Interviewer: Which surface of the target does the binder cover?

Designer: A helical face bearing aromatic side chains, plus neighbouring loops, on a cysteine-rich small domain-containing protein from Pseudomonadota. All structures and binding effects here are computed predictions, with no measurements behind them.

Interviewer: The target sequence is: MQPKDTTTNEAYKGFTNSDCPFYPCHPGVKREFNCLFCYCPLSALECPGNYQVFVSANGVTRKDCSACTLPHDGYRQSWNFIQKWLERPVHWRGLPQTRRYPQQPENALPDETTGA

The binder, a nanobody numbered sequentially along its chain, starts as: DVQLVESGGGSVQAGGSLRLSCAASGKVSYILMMGWFRQAPGKEREGVAAGNRFFGTTYYADSVKGRFTVSLDNAENTVYLQMNSLKPEDTALYYCAAMDLYEFLYTRRGDFSYWGQGTQVTVSS

Modelled complex:
Amino acid sequence: MQPKDTTTNEAYKGFTNSDCPFYPCHPGVKREFNCLFCYCPLSALECPGNYQVFVSANGVTRKDCSACTLPHDGYRQSWNFIQKWLERPVHWRGLPQTRRYPQQPENALPDETTGA
Amino acid sequence: DVQLVESGGGSVQAGGSLRLSCAASGKVSYILMMGWFRQAPGKEREGVAAGNRFFGTTYYADSVKGRFTVSLDNAENTVYLQMNSLKPEDTALYYCAAMDLYEFLYTRRGDFSYWGQGTQVTVSS
Repeated sequence: MQPKDTTTNEAYKGFTNSDCPFYPCHPGVKREFNCLFCYCPLSALECPGNYQVFVSANGVTRKDCSACTLPHDGYRQSWNFIQKWLERPVHWRGLPQTRRYPQQPENALPDETTGA
Repeated sequence: DVQLVESGGGSVQAGGSLRLSCAASGKVSYILMMGWFRQAPGKEREGVAAGNRFFGTTYYADSVKGRFTVSLDNAENTVYLQMNSLKPEDTALYYCAAMDLYEFLYTRRGDFSYWGQGTQVTVSS
């Protein structure tokens, strides 16, 4: 789906609902708080988000995304990331995250050269 | 399927400045990060600086913070390294590197997997 007018506002990329009783529901958001992805489109997919795995009362394995900022950190930034990631969707295998999106300066550089 | 070409290296006196450039070509739309590494003779290769294409976050080695600035031009698929207040210990072969969005997660090679040939920086005292 493409926008009908490429020269005007980008309101489709995000919004902030500051009246939400849970706002701000994710710590560490540094840009516009994007509520567009409150129900993250990556929740059922393999994703690079900072999630933990838990088992619900019914025995269902689920993601706890409460510490993840990727879908919420800026309107344009989170929109562009989500759209690009969705070009190769893969169903979540129910496993813990072993490689996290680079969120700390040293994590983006090779271990051997950064003292990681 | 991503090619990286560095330019801008050279010789300079201590306290001087240089600006490195690295242009990416090929399947550039899936690049997550671009950055710079360096290796001096007799030393291990080390990370210098890198930038995230989606969130604009930058990363620096402690030894270059405040002196070096990495920047990205996403329209030209180019990463720059502005090096100021250069010291003799900055003398090294500087490599451009790129990290793939999906190889980061889906392969054990999620670190920087594309590399340039390097450009020499020499800082004389």

Each mutant is compared with the parent sequence, the best so far. Take Ser29 to Asp in CDR1, Thr57 to Tyr in CDR2 and Tyr106 to Leu in CDR3. The old residues only graze the target, at Lys84, Arg31 and Glu46/Val90 respectively. Tighter, looser or the same?

Designer: Tighter, by prediction, so this becomes the parent sequence. The pose shifts, and Tyr57 hydrogen-bonds to target Asp73 while lying against Gln103, Gln104 and Pro105. Asp29 and Leu106 make little contact. The tyrosine's reach may help, but the mutations aren't separated.

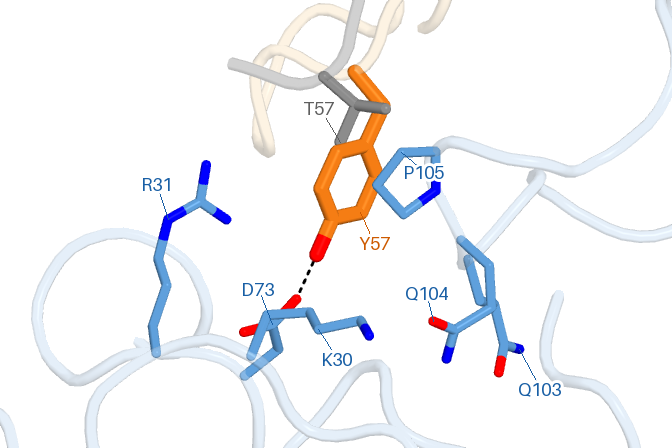
Thr57 to Tyr, old side chain gray and new orange, with target residues including Asp73 and Gln103 in blue. Here and below, any dashes link polar atoms that lie close in one sampled model; the text follows the consensus of the predictions, so the two can differ.

Interviewer: Could Tyr57 to Phe, Tyr59 to Glu and Gly110 to Arg weaken binding? Tyr57 bonds to target Asp73, Tyr59 rests on target Pro102, Pro105, Asn107 and Leu109, and Gly110 brushes target Arg99.

Designer: Yes, greatly, the prediction suggests, and no reliable pose emerges. Losing a hydroxyl, losing a ring or adding charge could each contribute.

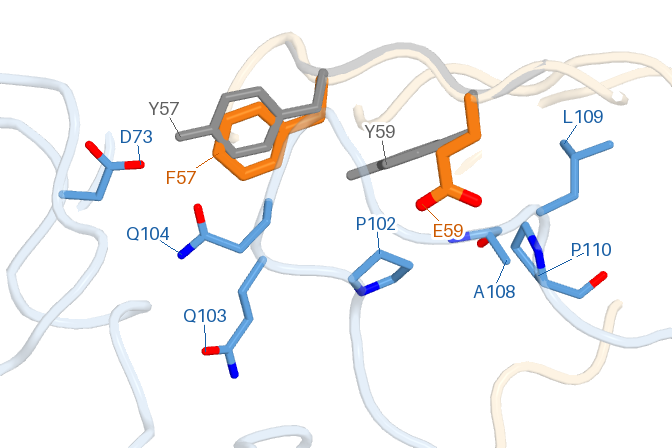
Tyr57 to Phe and Tyr59 to Glu, overlaid on the parent pose near target Asp73 and Pro102.

Interviewer: Would Arg108 to His, in CDR3, leave binding unaffected? The arginine touches target Arg93 and Leu95, with a backbone bond to Thr98.

Designer: Essentially yes, as modelled, so the parent sequence stays. Histidine keeps the backbone bond and replaces a like-charge encounter with a hydrogen bond to target Arg93, but loses Leu95. These effects may cancel.

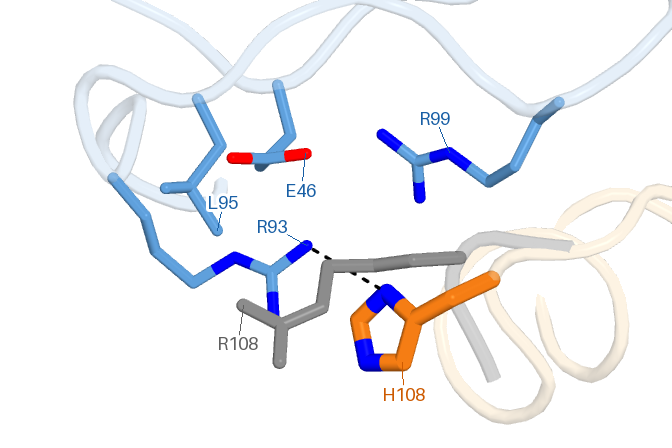
Arg108 to His near target Arg93 and Leu95.

Interviewer: Claim: Phe55 to Ile binds better. This CDR2 ring sits among target Leu70, Asp73, Gln77, Ser78, Phe81 and Tyr101, its backbone bonded to Arg31. Agree?

Designer: Disagree; predicted binding is far worse, with no dependable placement. Isoleucine is hydrophobic too, but probably cannot fill the space a flat ring does.

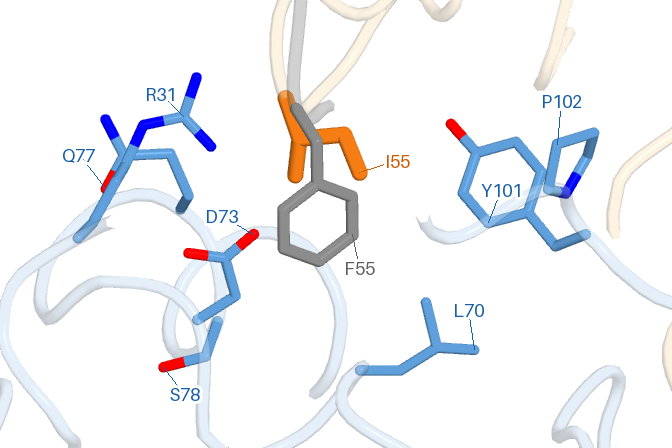
Phe55 to Ile, overlaid on the parent pose beside target Leu70 and Tyr101.

Interviewer: Does Phe55 to Pro with Tyr102 to Phe bind more or less avidly? Phe55 occupies that same niche, and Tyr102 in CDR3 leans on target Arg88.

Designer: Far less avidly, by prediction, and the pose is uncertain. I suspect proline, which removes the ring and constrains the backbone, though it isn't tested alone.

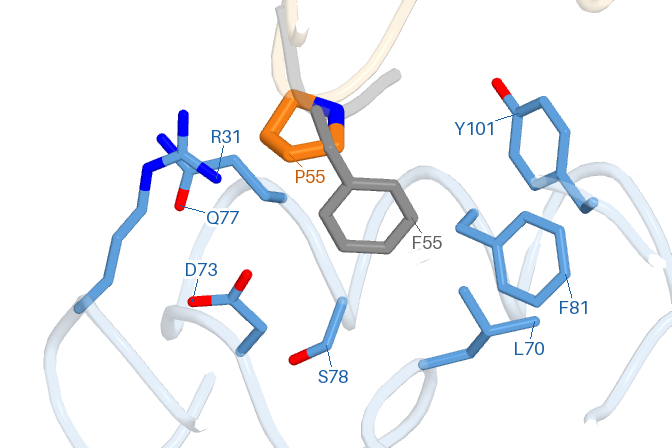
Phe55 to Pro, overlaid on the parent pose near target Arg31 and Phe81.

Interviewer: Your verdict on Tyr57 to Gly, removing the side chain that reaches target Asp73 and Gln103 through Pro105?

Designer: Much looser in the model, with no convincing complex. Glycine offers neither packing nor a hydroxyl, and may make the loop floppier.

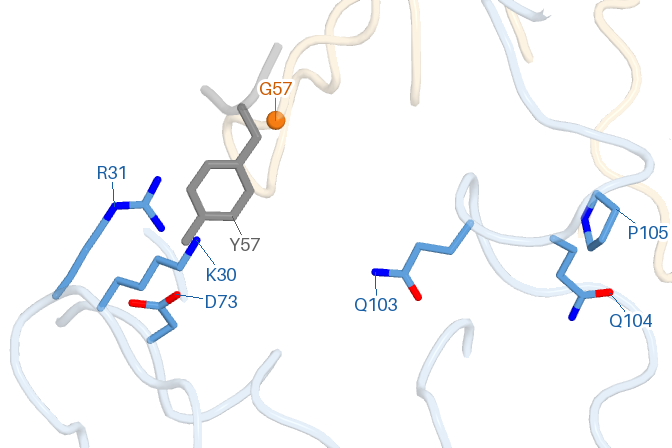
Tyr57 to Gly near target Asp73 and Gln104.

Interviewer: Could Asn52 to Tyr with Phe104 to Ser weaken things? Asn52 in CDR2 contacts target Tyr101 and bonds to Pro102's backbone. Phe104 in CDR3 touches target Cys47, Pro48, Trp85 and Arg99.

Designer: Unlikely; predicted binding stays similar, and neither is kept. In a shifted pose, Tyr52 lies against target Tyr101 and Pro102, while Ser104 makes a backbone bond to Arg99. New contacts may offset the lost ring.

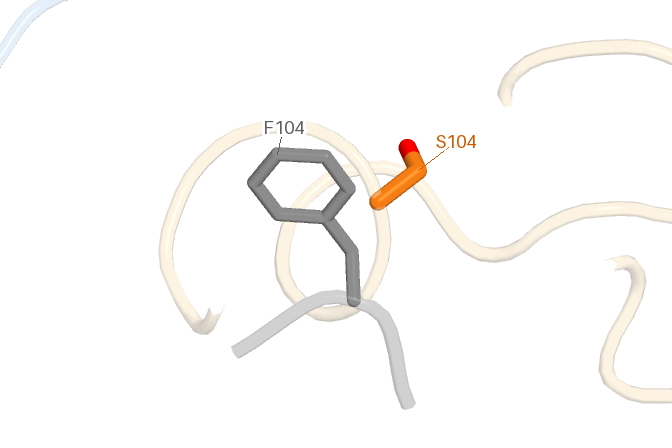
Phe104 to Ser, with the old binder overlaid on the new pose and no target residue close enough to draw.

Interviewer: Would Tyr57 to His with Tyr59 to Arg leave binding unchanged? These tyrosines hold target Asp73 and parts of the loop from Pro102 to Leu109.

Designer: No, it is expected to drop. The pose moves, His57 only skims target Asp73, and Arg59 skims Leu109 and Pro110. Neither seems to replace tyrosine's broad contact.

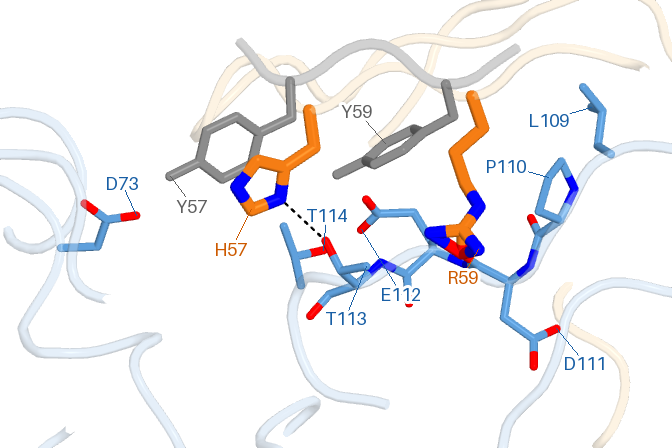
Tyr57 to His and Tyr59 to Arg near target Asp73, Leu109 and Pro110.

Interviewer: Claim: Phe104 to Tyr with Arg109 to Glu improves binding. Phe104 touches target Trp85 and its neighbours, and Arg109 in CDR3 makes a backbone bond to target Arg99.

Designer: Disagree; they compute as about equal, so the parent sequence stands. The binder shifts, Tyr104 forms hydrogen bonds involving target Arg99 and Arg100, and Glu109 has no lasting contact. Gains and losses plausibly balance.

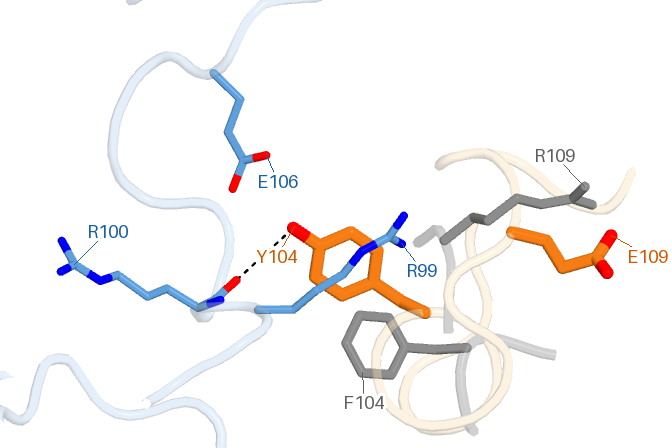
Phe104 to Tyr and Arg109 to Glu near target Arg99 and Arg100, with the old binder overlaid on the new pose.

Interviewer: What about Tyr57 to His alone, at the contact with target Asp73 and Gln103 through Pro105? More or less avid?

Designer: Far less, as predicted. Histidine just brushes target Arg31, Asp73, Gln104 and Pro105, probably being too short for the hydrogen bond. The contacts don't explain why it fares worse alone than with Arg59.

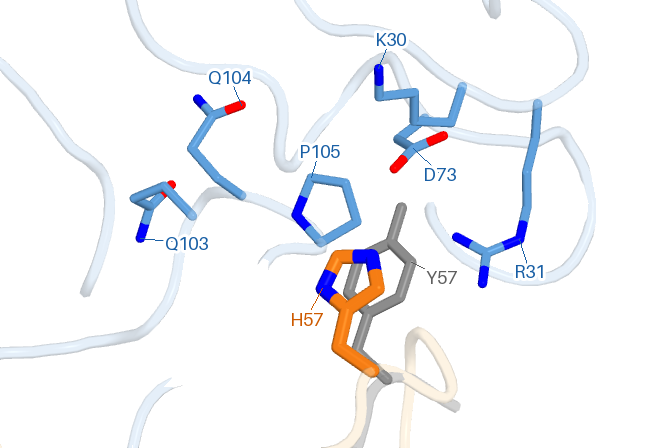
Tyr57 to His near target Arg31, Asp73 and Pro105.

Interviewer: And your verdict on Phe55 to Arg, replacing the ring between target Leu70, Phe81 and Tyr101?

Designer: Predicted to be much looser, without a trustworthy pose. Although target Asp73 is nearby, a flexible, charged chain probably suits this partly hydrophobic niche poorly.

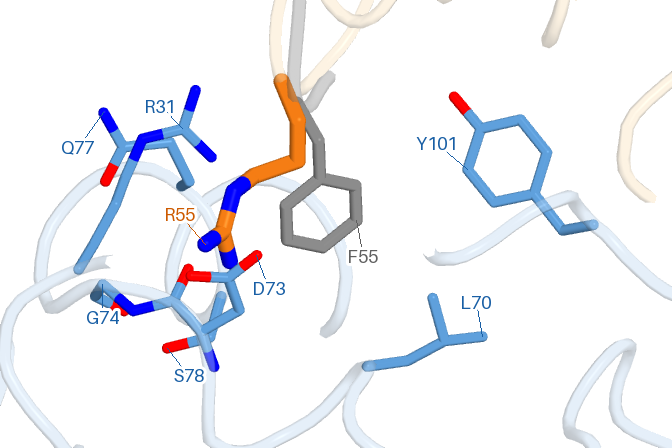
Phe55 to Arg, overlaid on the parent pose near target Leu70 and Asp73.

Interviewer: Could Leu101 to Phe with Leu105 to Asn hurt? Both CDR3 leucines touch target Trp85. Leu101 also meets target Arg88, while Leu105 meets Val90 and makes a backbone bond to Arg93.

Designer: Unlikely; modelled binding is similar, and neither is adopted. Phe101 rests on target Lys84 and Trp85, and Asn105 keeps leucine's contacts. Keeping Trp85 covered may be enough.

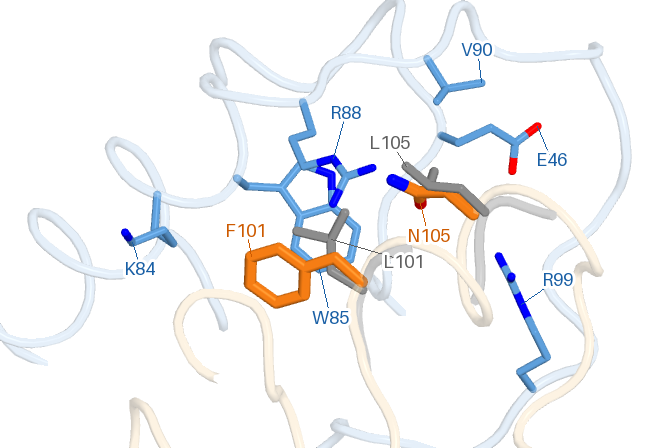
Leu101 to Phe and Leu105 to Asn near target Lys84, Trp85 and Val90.

Interviewer: Would Met33 to Glu, Leu101 to Arg and Arg109 to Asp leave binding unaffected? Met33 in CDR1 touches target Tyr101, Pro102 and Pro110, Leu101 touches target Trp85 and Arg88, and Arg109 bonds to target Arg99.

Designer: No, predicted binding falls steeply, leaving no credible pose. Two hydrophobic contacts become charged, with Arg101 facing a positive patch, but I can't single out a cause.

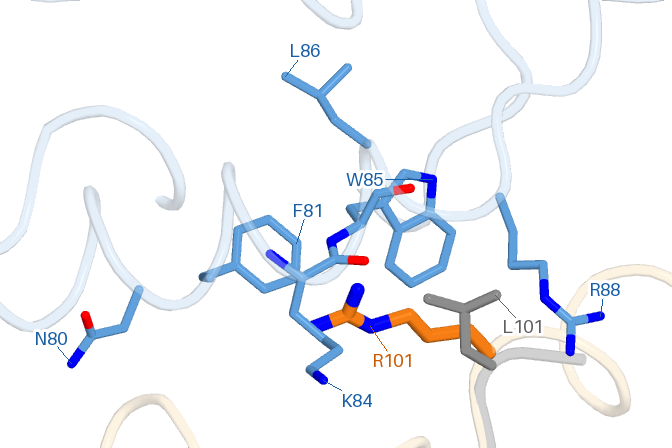
Leu101 to Arg, overlaid on the parent pose near target Lys84, Trp85 and Arg88.

Interviewer: Claim: Tyr57 to Leu with Arg109 to His binds better. The old residues bond to target Asp73 and Arg99 respectively.

Designer: Disagree; it is far worse in the prediction, which cannot place it reliably. Leucine's side chain cannot hydrogen-bond, a likely problem, though His109 may contribute.

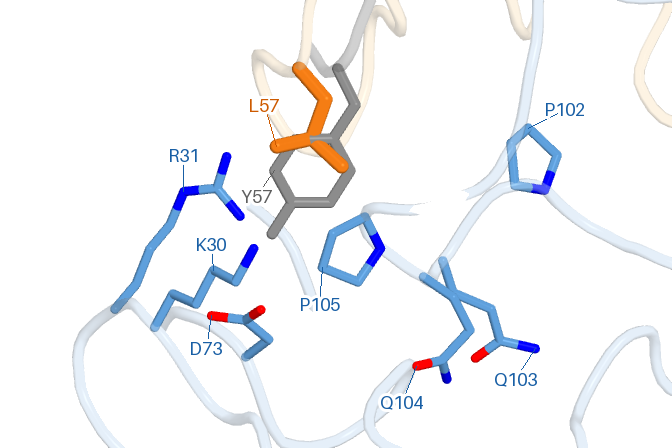
Tyr57 to Leu near target Asp73 and Gln103.

Interviewer: Take Tyr57 to Ile with Arg109 to Glu, at those same contacts. More or less avid?

Designer: Far less, by computation, and the pose is unresolved. Glu109 appeared in a neutral mutant earlier, so losing the tyrosine is the likelier cause.

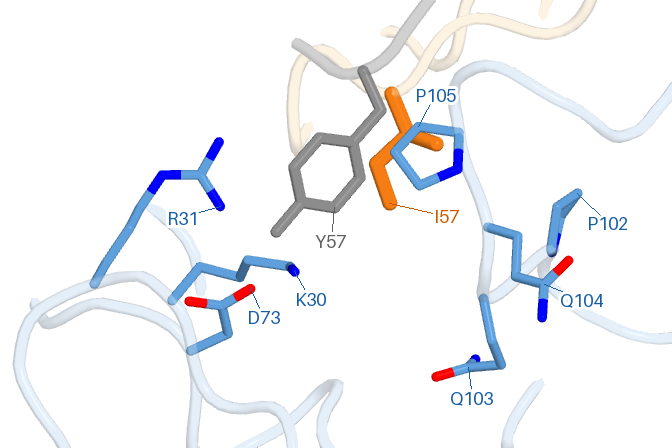
Tyr57 to Ile near target Asp73 and Pro105.

Interviewer: Your verdict on Tyr102 to Phe with Phe104 to Tyr? Tyr102 leans on target Arg88, and Phe104 on target Cys47, Pro48, Trp85 and Arg99.

Designer: Tighter, as modelled; this is the new parent sequence. Phe102 covers target Trp85 and Arg88, while Tyr104 lies against Arg99 with a backbone bond. The shifted pose also brings binder Tyr57 onto target Tyr101. The pair may fit these surfaces better, but neither earns the credit alone.

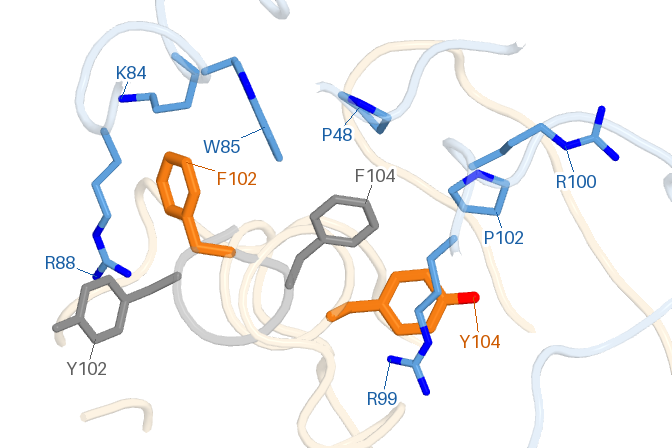
Tyr102 to Phe and Phe104 to Tyr near target Trp85, Arg88 and Arg99.

Interviewer: Could Arg108 to His weaken this parent sequence? The arginine now hydrogen-bonds to target Thr98 and rests against Arg99.

Designer: Unlikely; it is predicted to strengthen binding, and it is kept. Histidine nestles against both residues without that bond. Less positive charge beside target Arg99 may help, yet the same mutation was neutral earlier, so the benefit seems to depend on the pose.

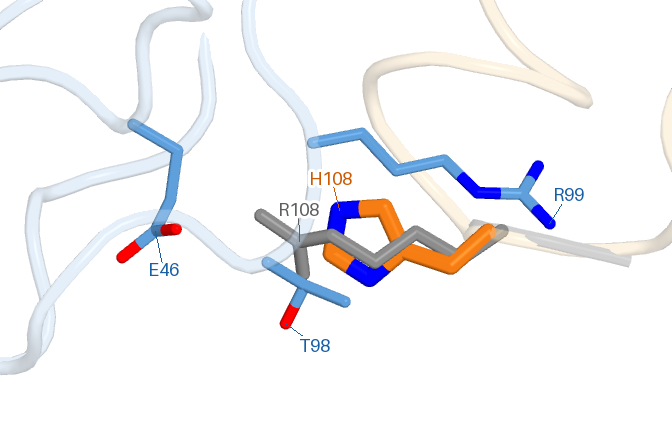
Arg108 to His near target Thr98 and Arg99.

Interviewer: Which design is best overall?

Designer: That one, with Asp29, Tyr57, Phe102, Tyr104, Leu106 and His108. Its predicted binding is far better than the starting design's, though confidence in the interface is moderate. Its sequence is: DVQLVESGGGSVQAGGSLRLSCAASGKVDYILMMGWFRQAPGKEREGVAAGNRFFGYTYYADSVKGRFTVSLDNAENTVYLQMNSLKPEDTALYYCAAMDLFEYLLTHRGDFSYWGQGTQVTVSS

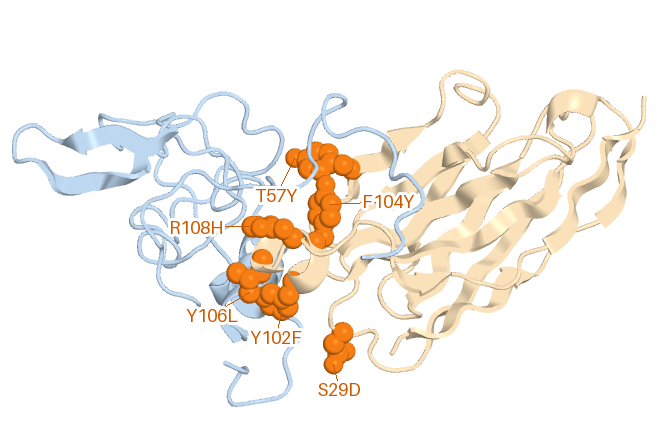
The final complex, target pale blue and binder pale orange, with changed side chains as orange spheres.

Interviewer: So what does this target want?

Designer: The predictions favor aromatic side chains in CDR2: Phe55 among target Leu70, Phe81 and Tyr101, and Tyr57 reaching target Asp73. Every mutant that replaces either fares worse. Binder Phe54 and Tyr59 extend that surface, though their individual worth is untested.

In CDR3, they favor uncharged, mostly hydrophobic residues at 101, 102, 105 and 106 over target Trp85, with Tyr104 and His108 beside target Arg99. Positions 101, 104 and 105 show some latitude. They argue against shrinking the rings at 55 and 57 and, less firmly, against putting charges at the hydrophobic contacts of 33, 59 and 101.